Changing a minibinder against a HicB family antitoxin

The target is a type II toxin-antitoxin system HicB family antitoxin from an unclassified Nitrospira.

Target sequence: MNVMTLGNMKAKIVFDQDAELFRGEILGLTGSADFYGKTVAELKREFKKSLKVYLDECALRTIAPYKSYSGKFVAWVGPDIHEMISIAAADENQTLNAWVKDTLTQAVSSYERT

Starting binder, a 74-residue minibinder: NKKYEFYFSIDKDGSVYAAFLIYKNEEAREVFRAIFRTLVKIKVLLEDEDYDEEELEELIEEARELIEELEELI

Modelled complex:
Amino acid sequence: MNVMTLGNMKAKIVFDQDAELFRGEILGLTGSADFYGKTVAELKREFKKSLKVYLDECALRTIAPYKSYSGKFVAWVGPDIHEMISIAAADENQTLNAWVKDTLTQAVSSYERT
Amino acid sequence: NKKYEFYFSIDKDGSVYAAFLIYKNEEAREVFRAIFRTLVKIKVLLEDEDYDEEELEELIEEARELIEELEELI
């Protein structure tokens, strides 16, 4: 995953073929804030500008700008995967929830955390 | 249900950005993203001294149609 970091904020970077530019999608926001650029330097400048506008608008409207995560979500993995992870959890003497948590923890450990 | 909407258009210097808060309407979010992309394309087009005026008019009309679509979703 192509991720750009600005301070403690992260943005997913994708190439937008229609615009022929890179699009940044700021992560962790209650709403959405995007930016575009041709180079890394432009993307960083536009990241800062987009984040500032978003935060200013949230403040003006008294909106909490960042998502709050409970740690709970619903995933639909299909019956085959559901069975397989249930068996795996049982083999490891874990609840399904614990097995999934541990597995997801390992999966995300390679992501940059700055 | 909370739904909040605000956005900004991009001008020629590229300083204006769009943001909106719509918790339960992913379709509106995608339309808003399309509006923003269209405005970025207009900005890029205008950076060319010999920009195609017909292309500009098409992009402006596309943005207008997308804004109307967004208004129906919110």
């Amino acid at each position: 995953m192509n991720v750009m970091t600005l301070g403690n904020m992260k943005a997913k970077i994708v190439f937008d073929q229609d615009a022929e530019l890179f699009r940044g999608e700021i992560l962790g926001l209650t709403g959405s804030a995007d930016f575009y650029g041709k180079t890394v330097a432009e993307l960083k400048r536009e990241f800062k500008k987009s984040l500032k506008v978003y935060l200013d608008e949230c403040a003006l409207r008294t909106i909490a700008p960042y998502k709050s995560y409970s740690g709970k979500f619903v995933a639909w993995v299909g019956p085959d995967i559901h069975e397989m992870i249930s068996i795996a959890a049982a083999d490891e003497n874990q609840t399904l929830n614990a097995w999934v948590k541990d597995t997801l923890t390992q999966a995300v450990s390679s992501y940059e955390r700055t | 249900n909370k739904k909040y909407e605000f956005y900004f258009s991009i001008d020629k210097d590229g300083s204006v950005y769009a943001a909106f808060l719509i918790y339960k309407n992913e379709e509106a979010r995608e339309v808003f993203r399309a509006i923003f992309r269209t405005l970025v394309k207009i900005k890029v087009l205008l950076e060319d001294e010999d920009y195609d005026e017909e292309e500009l008019e098409e992009l402006i009309e596309e943005a207008r149609e997308l804004i109307e679509e967004l208004e129906e979703l919110i």

All structures and binding effects here are predictions from modelled interfaces, not measurements.

If the binder undergoes R37E, its complex with the target is predicted to form less readily. R37, on the binder's first helix, makes salt bridges to target D16 and D18. With glutamate there, the model finds no convincing way to dock the binder, plausibly because an acid now faces acids. The starting design remains the reference.

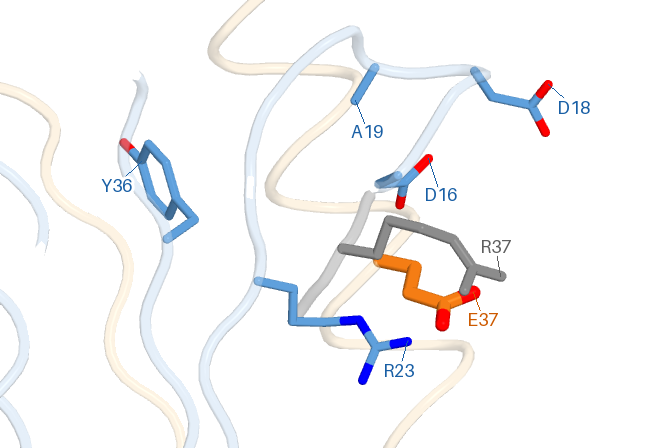
R37E near target D16, D18 and R23, with the old side chain gray, the new one orange and target residues blue. Each close-up shows one of several predicted models, with close polar atoms joined by dashes; some don't hold up in repeat predictions, and the text doesn't count them.

If L21F + F32W is introduced, predicted binding improves. In a binder loop, L21 rests against target Y54 and I63, while its replacement makes a backbone hydrogen bond with target S32. On the first helix, F32 has no lasting contact, but the larger tryptophan reaches target S32, A33 and D34. Either change could be responsible, and both enter the reference.

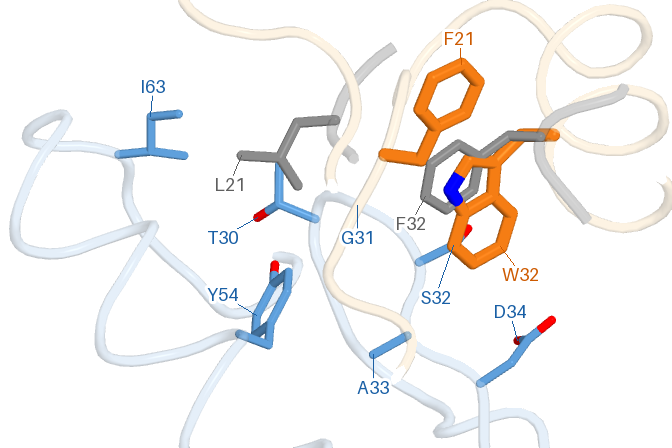
L21F + F32W with target S32, A33, D34, Y54 and I63.

According to the prediction, F36H makes the binder better at holding the target. Both rings lie against target D34 and Y36, so the contacts alone don't explain the gain. Perhaps a more polar ring is more comfortable beside an aspartate. H36 joins the reference.

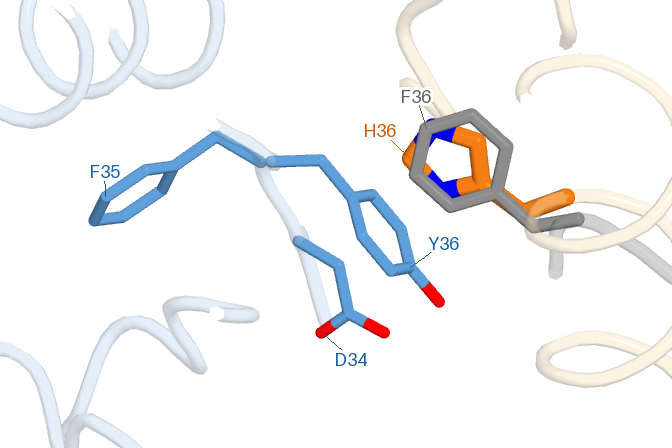
F36H beside target D34, F35 and Y36.

S15K + H36N pushes predicted binding downward. S15, on the binder's second strand, hydrogen bonds to target E46, whereas lysine finds no steady partner despite its complementary charge. N36 only grazes target D34 and gives up target Y36. Either loss could matter, and the reference stays.

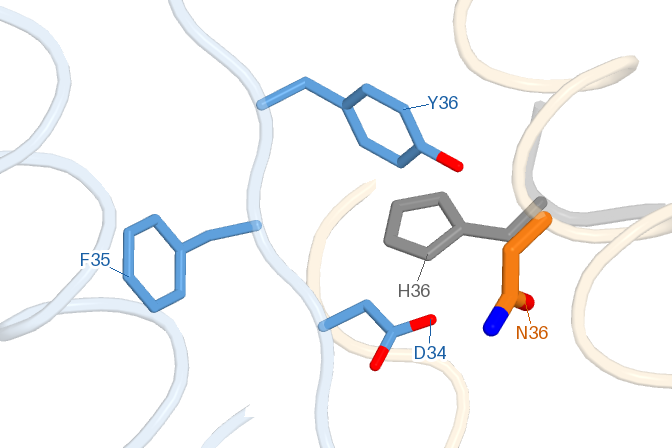
H36N beside target D34, F35 and Y36.

With R33H + K41Q, the complex is expected to form much less readily. On the binder's first helix, R33 makes salt bridges to target E25 and D34, and K41 makes one to target D18. Histidine keeps only a hydrogen bond to D34, and glutamine hardly reaches the target. Losing positive charge along this acidic surface is the likely cost.

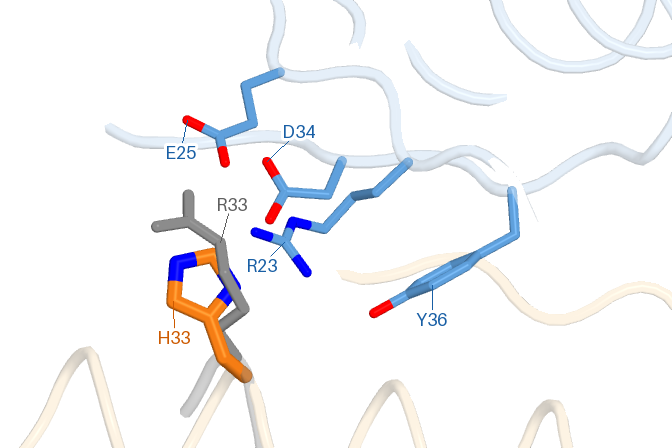
R33H among target R23, E25, D34 and Y36.

If R29Y + K41Y is introduced, modelled binding weakens sharply. Binder position 29 trades a hydrogen bond to target S32 for simple contact. Y41 hydrogen bonds to the backbone of target D18 and A19 but cannot form the salt bridge, and binder R33 loses its bridge to target D34. The new contacts apparently don't make up for the old ones.

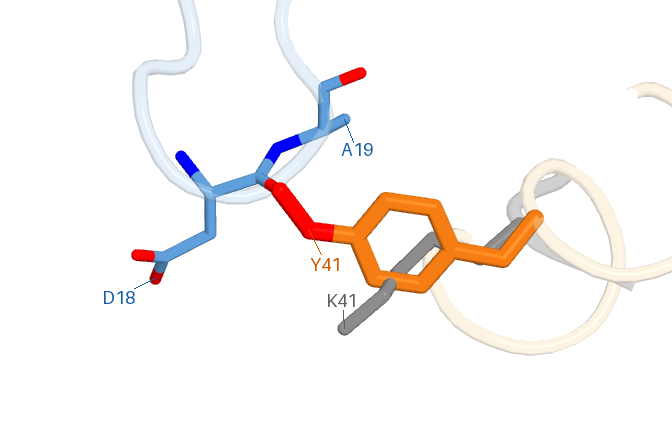
K41Y next to target D18 and A19.

The prediction has E5I + D13E making the binder better at holding the target. Both sit in binder loops. Isoleucine gives up E5's salt bridge to target R61, while E13 forms one with target K49, which the shorter aspartate only brushed. Binder Y4 now meets R61, binder S15 hydrogen bonds to K49, and binder A19 contacts target Y54. The extra reach at 13 is an appealing explanation, though it isn't tested alone. This mutant becomes the reference.

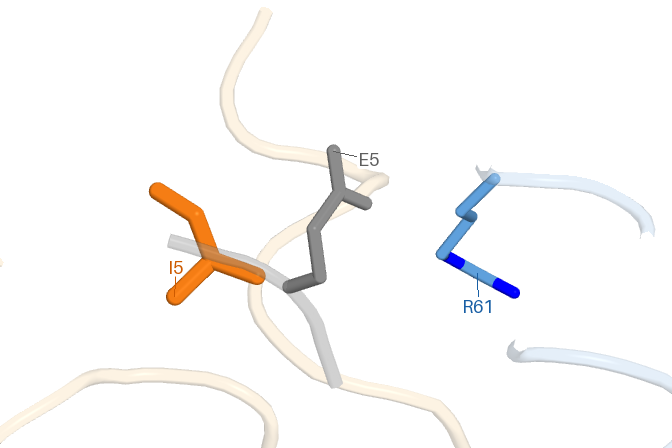
E5I near target R61.

R33S + R37M pushes predicted binding far downward. Serine is too short to bridge to target E25 and D34. Methionine still touches target D16, but has no charge to pair with it. This suggests that simply occupying the acidic patch is not enough.

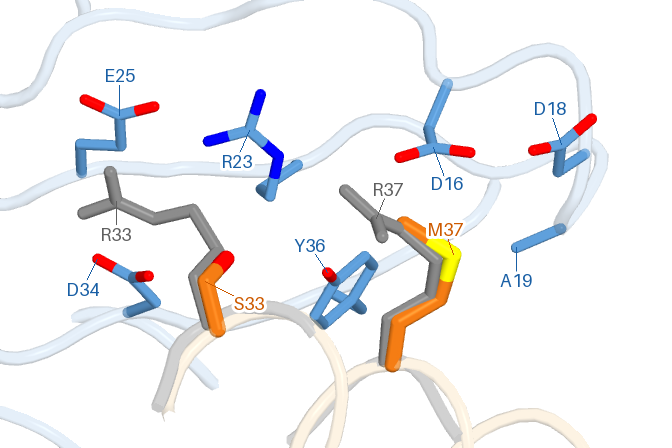
R33S + R37M facing target D16, D18, R23, E25 and D34.

If the binder undergoes F20Y + F21R, the modelled complex forms far less readily. Position 20, on the second strand, keeps its backbone hydrogen bond to target S32. In the current reference, F21 nestles among target Y54, C58, R61 and I63. Arginine keeps only I63 of these and turns toward target T30 and G31. A charged side chain probably suits that largely hydrophobic pocket poorly, though Y20 may contribute too.

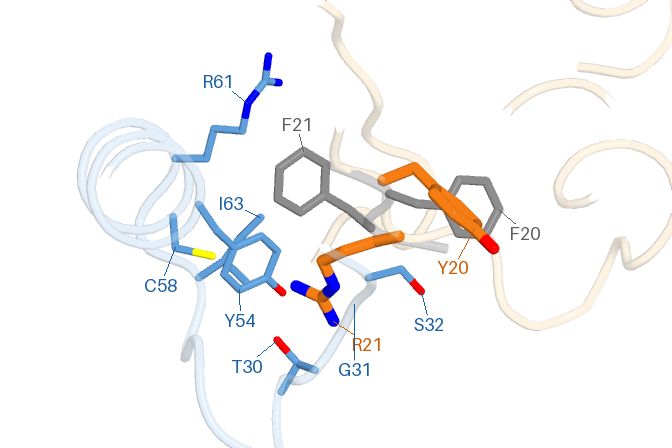
F20Y + F21R with target T30, G31, S32, Y54, C58, R61 and I63.

Introducing E13L + F21K is predicted to weaken binding greatly. Leucine loses the salt bridge to target K49, and binder S15 lets go of K49 too. K21, like the arginine before it, retains only target I63 from the pocket. Two sites suffer at once, so the blame can't be divided.

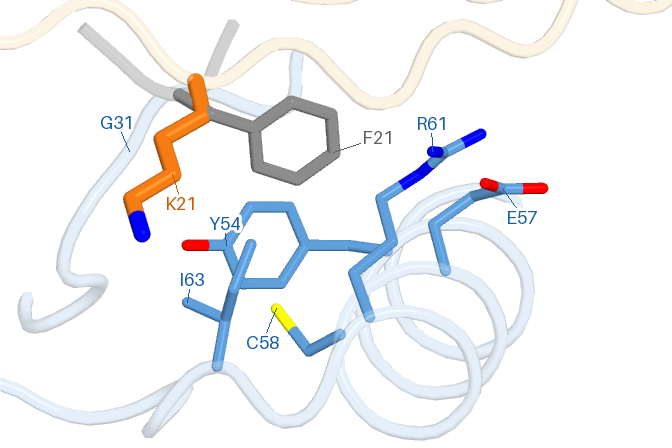
F21K near target Y54, C58, R61 and I63.

According to the prediction, Y17L + W32Y makes the binder worse at holding the target. On the second strand, leucine keeps tyrosine's contacts with target K49 and V53 but misses target S50. Y32 only skims the target stretch from S32 to D34, which the broader tryptophan covers. Neither change is kept.

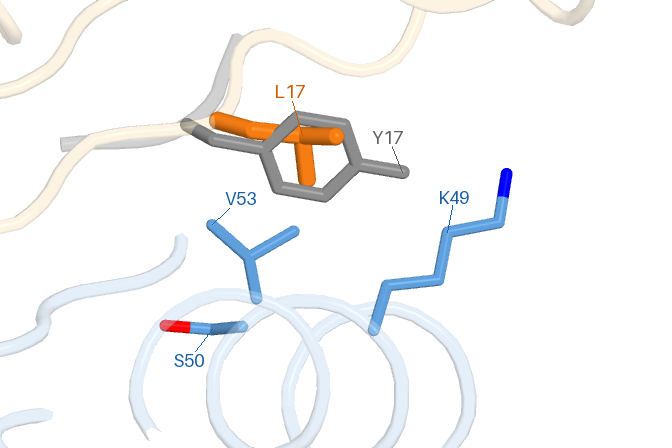
Y17L against target K49, S50 and V53.

Basically, F21I + R29E pushes computed binding downward. Isoleucine holds on to target Y54 and I63 but doesn't reach C58 or R61, so it seems to fill the pocket less fully than phenylalanine. E29 still hydrogen bonds to target S32, although its reversed charge could carry a cost of its own.

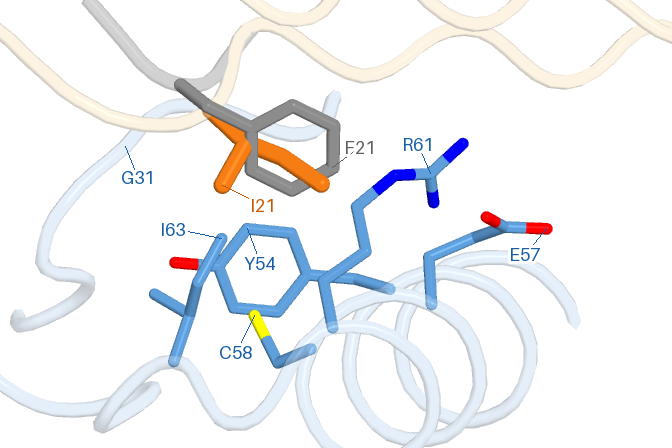
F21I near target Y54, C58, R61 and I63.

With R37A alone, the complex is predicted to form less readily. Alanine loses the salt bridge to target D16 and the contact with target D18. Since no opposing charge is introduced, this suggests that the arginine actively helps, despite sitting near the target's own R23.

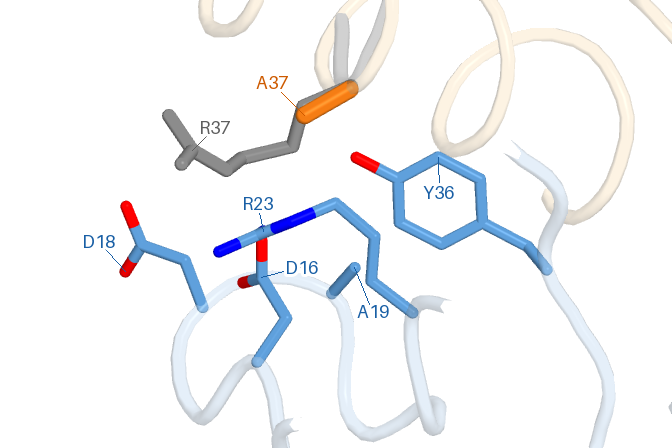
R37A near target D16, D18 and R23.

If Y17L + F20L is introduced, predicted binding improves. L17 again touches target K49 and V53, and L20 preserves the backbone hydrogen bond to target S32. Binder Y4 switches from leaning on target R61 to a hydrogen bond involving the backbone. These small shifts don't clearly explain the gain. Still, L17 can evidently be part of a better design, which casts suspicion on W32Y in the earlier pair. Both leucines enter the reference.

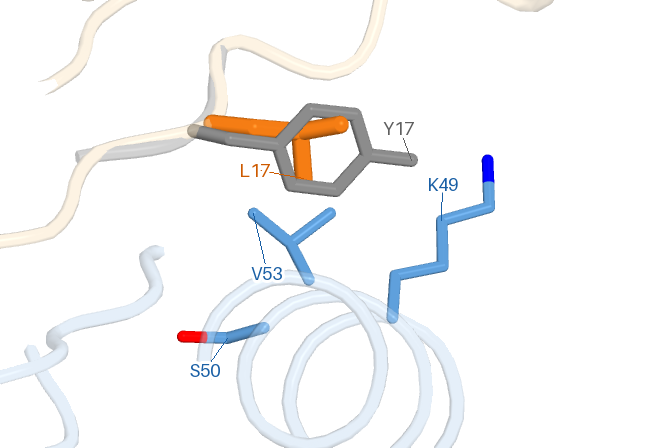
Y17L alongside target K49, S50 and V53.

In the model, A19N + V40I makes the binder much worse at holding the target. Binder position 19 still touches target Y54, and position 40 still touches target Y36, so the contacts offer no explanation. Both replacements are larger, and crowding is one possibility.

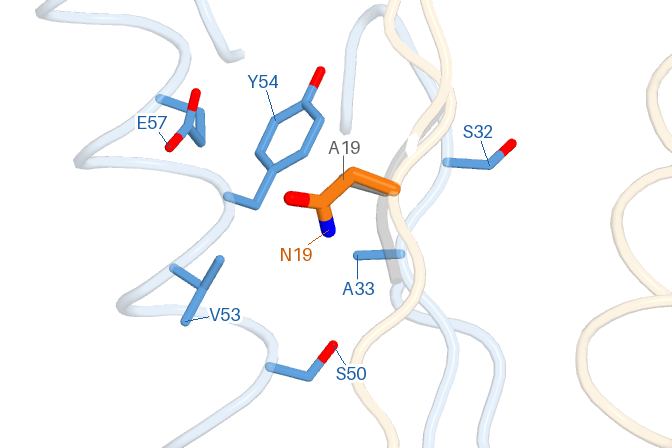
A19N among target S32, A33, S50, V53 and Y54.

S15V + R33L sends predicted binding steeply downward. Valine cannot make serine's hydrogen bonds to target E46 and K49, and leucine cannot make arginine's salt bridges to target E25 and D34. The binder shifts position, and its E13 and L17 also lose K49. These polar contacts may help hold the whole interface in register.

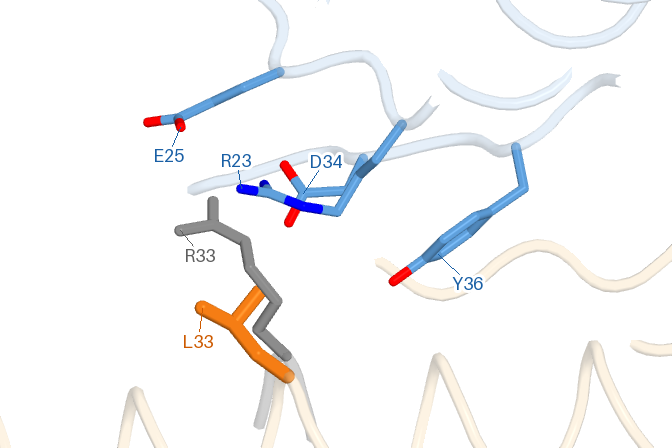
R33L near target R23, E25, D34 and Y36.

If the binder undergoes R33D + R37Q, its complex is expected to form much less readily. No reliable docked arrangement emerges. Both arginines' salt bridges are gone, and an aspartate sits at the position that faced target E25 and D34, where repulsion is likely.

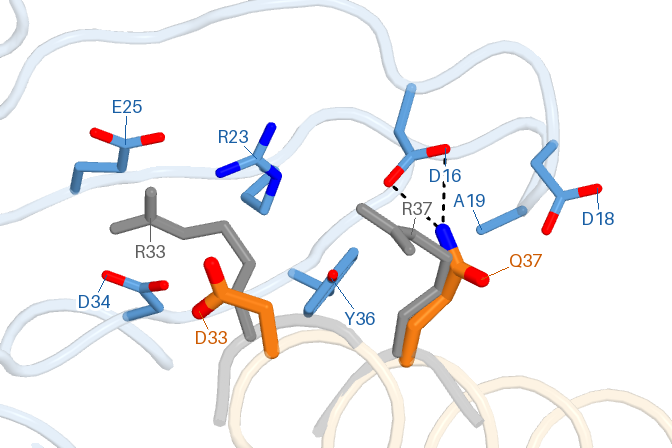
R33D + R37Q with target D16, D18, R23, E25 and D34.

If L20E + R37L is introduced, modelled binding weakens substantially. E20 keeps the backbone link to target S32 and adds hydrogen bonds there. L37, however, leaves target D16 and D18 for target Y36, and binder A19 and F21 lose contact with target Y54 and R61, respectively. The result fits the other replacements of R37, though E20 may share the blame.

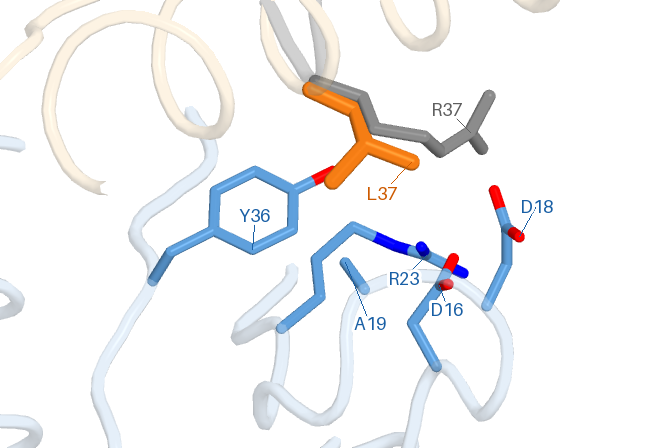
R37L near target D16, D18, R23 and Y36.

According to the prediction, A18L makes the binder far worse at holding the target. On the binder's second strand, alanine and leucine both make only glancing contact with target S32, A33 and D34. Elsewhere, binder Y4 and F21 lose their hold on target R61. The direct contacts explain little, but the extra bulk may disturb how the strand sits.

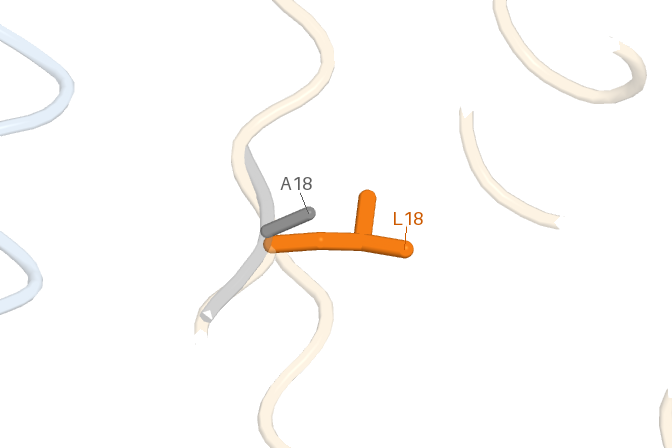
A18L on the binder, with no target residue close enough to be drawn.

The best design overall is the last reference, carrying E5I + D13E + Y17L + F20L + L21F + F32W + F36H. It is predicted to bind far better than the start, with a confidently modelled interface.

Final binder: NKKYIFYFSIDKEGSVLAALFIYKNEEAREVWRAIHRTLVKIKVLLEDEDYDEEELEELIEEARELIEELEELI

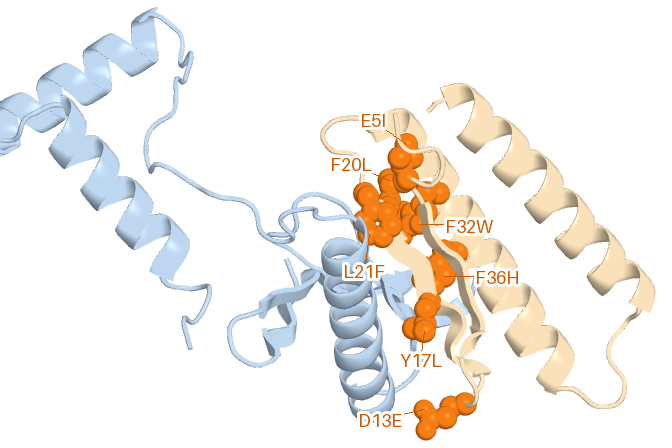
The final complex, with the target pale blue, the binder pale orange and side chains that differ from the start shown as orange spheres.

The predictions favor a binder whose first helix presents long, positive side chains to the target's acids: R33 to E25 and D34, R37 to D16, and K41 to D18. The evidence is most direct for R37, the only one of these changed alone. The same helix does best with histidine at 36 against target D34 and Y36, and the best design has tryptophan at 32 over target S32 to D34 and arginine at 29 bonding to S32.

Around the second strand, the predictions favor phenylalanine at binder position 21 in the pocket of target Y54, C58, R61 and I63, and a backbone hydrogen bond from position 20 to target S32. Binder E13 and S15 supply polar partners for target K49 and E46, with L17 resting on target V53. They disfavor neutral or acidic replacements for the helix's positive residues, positive charge at 21 and bulk at 18. Enlarging binder A19 and V40 together also fares poorly, so a contact that survives is no guarantee of a good fit.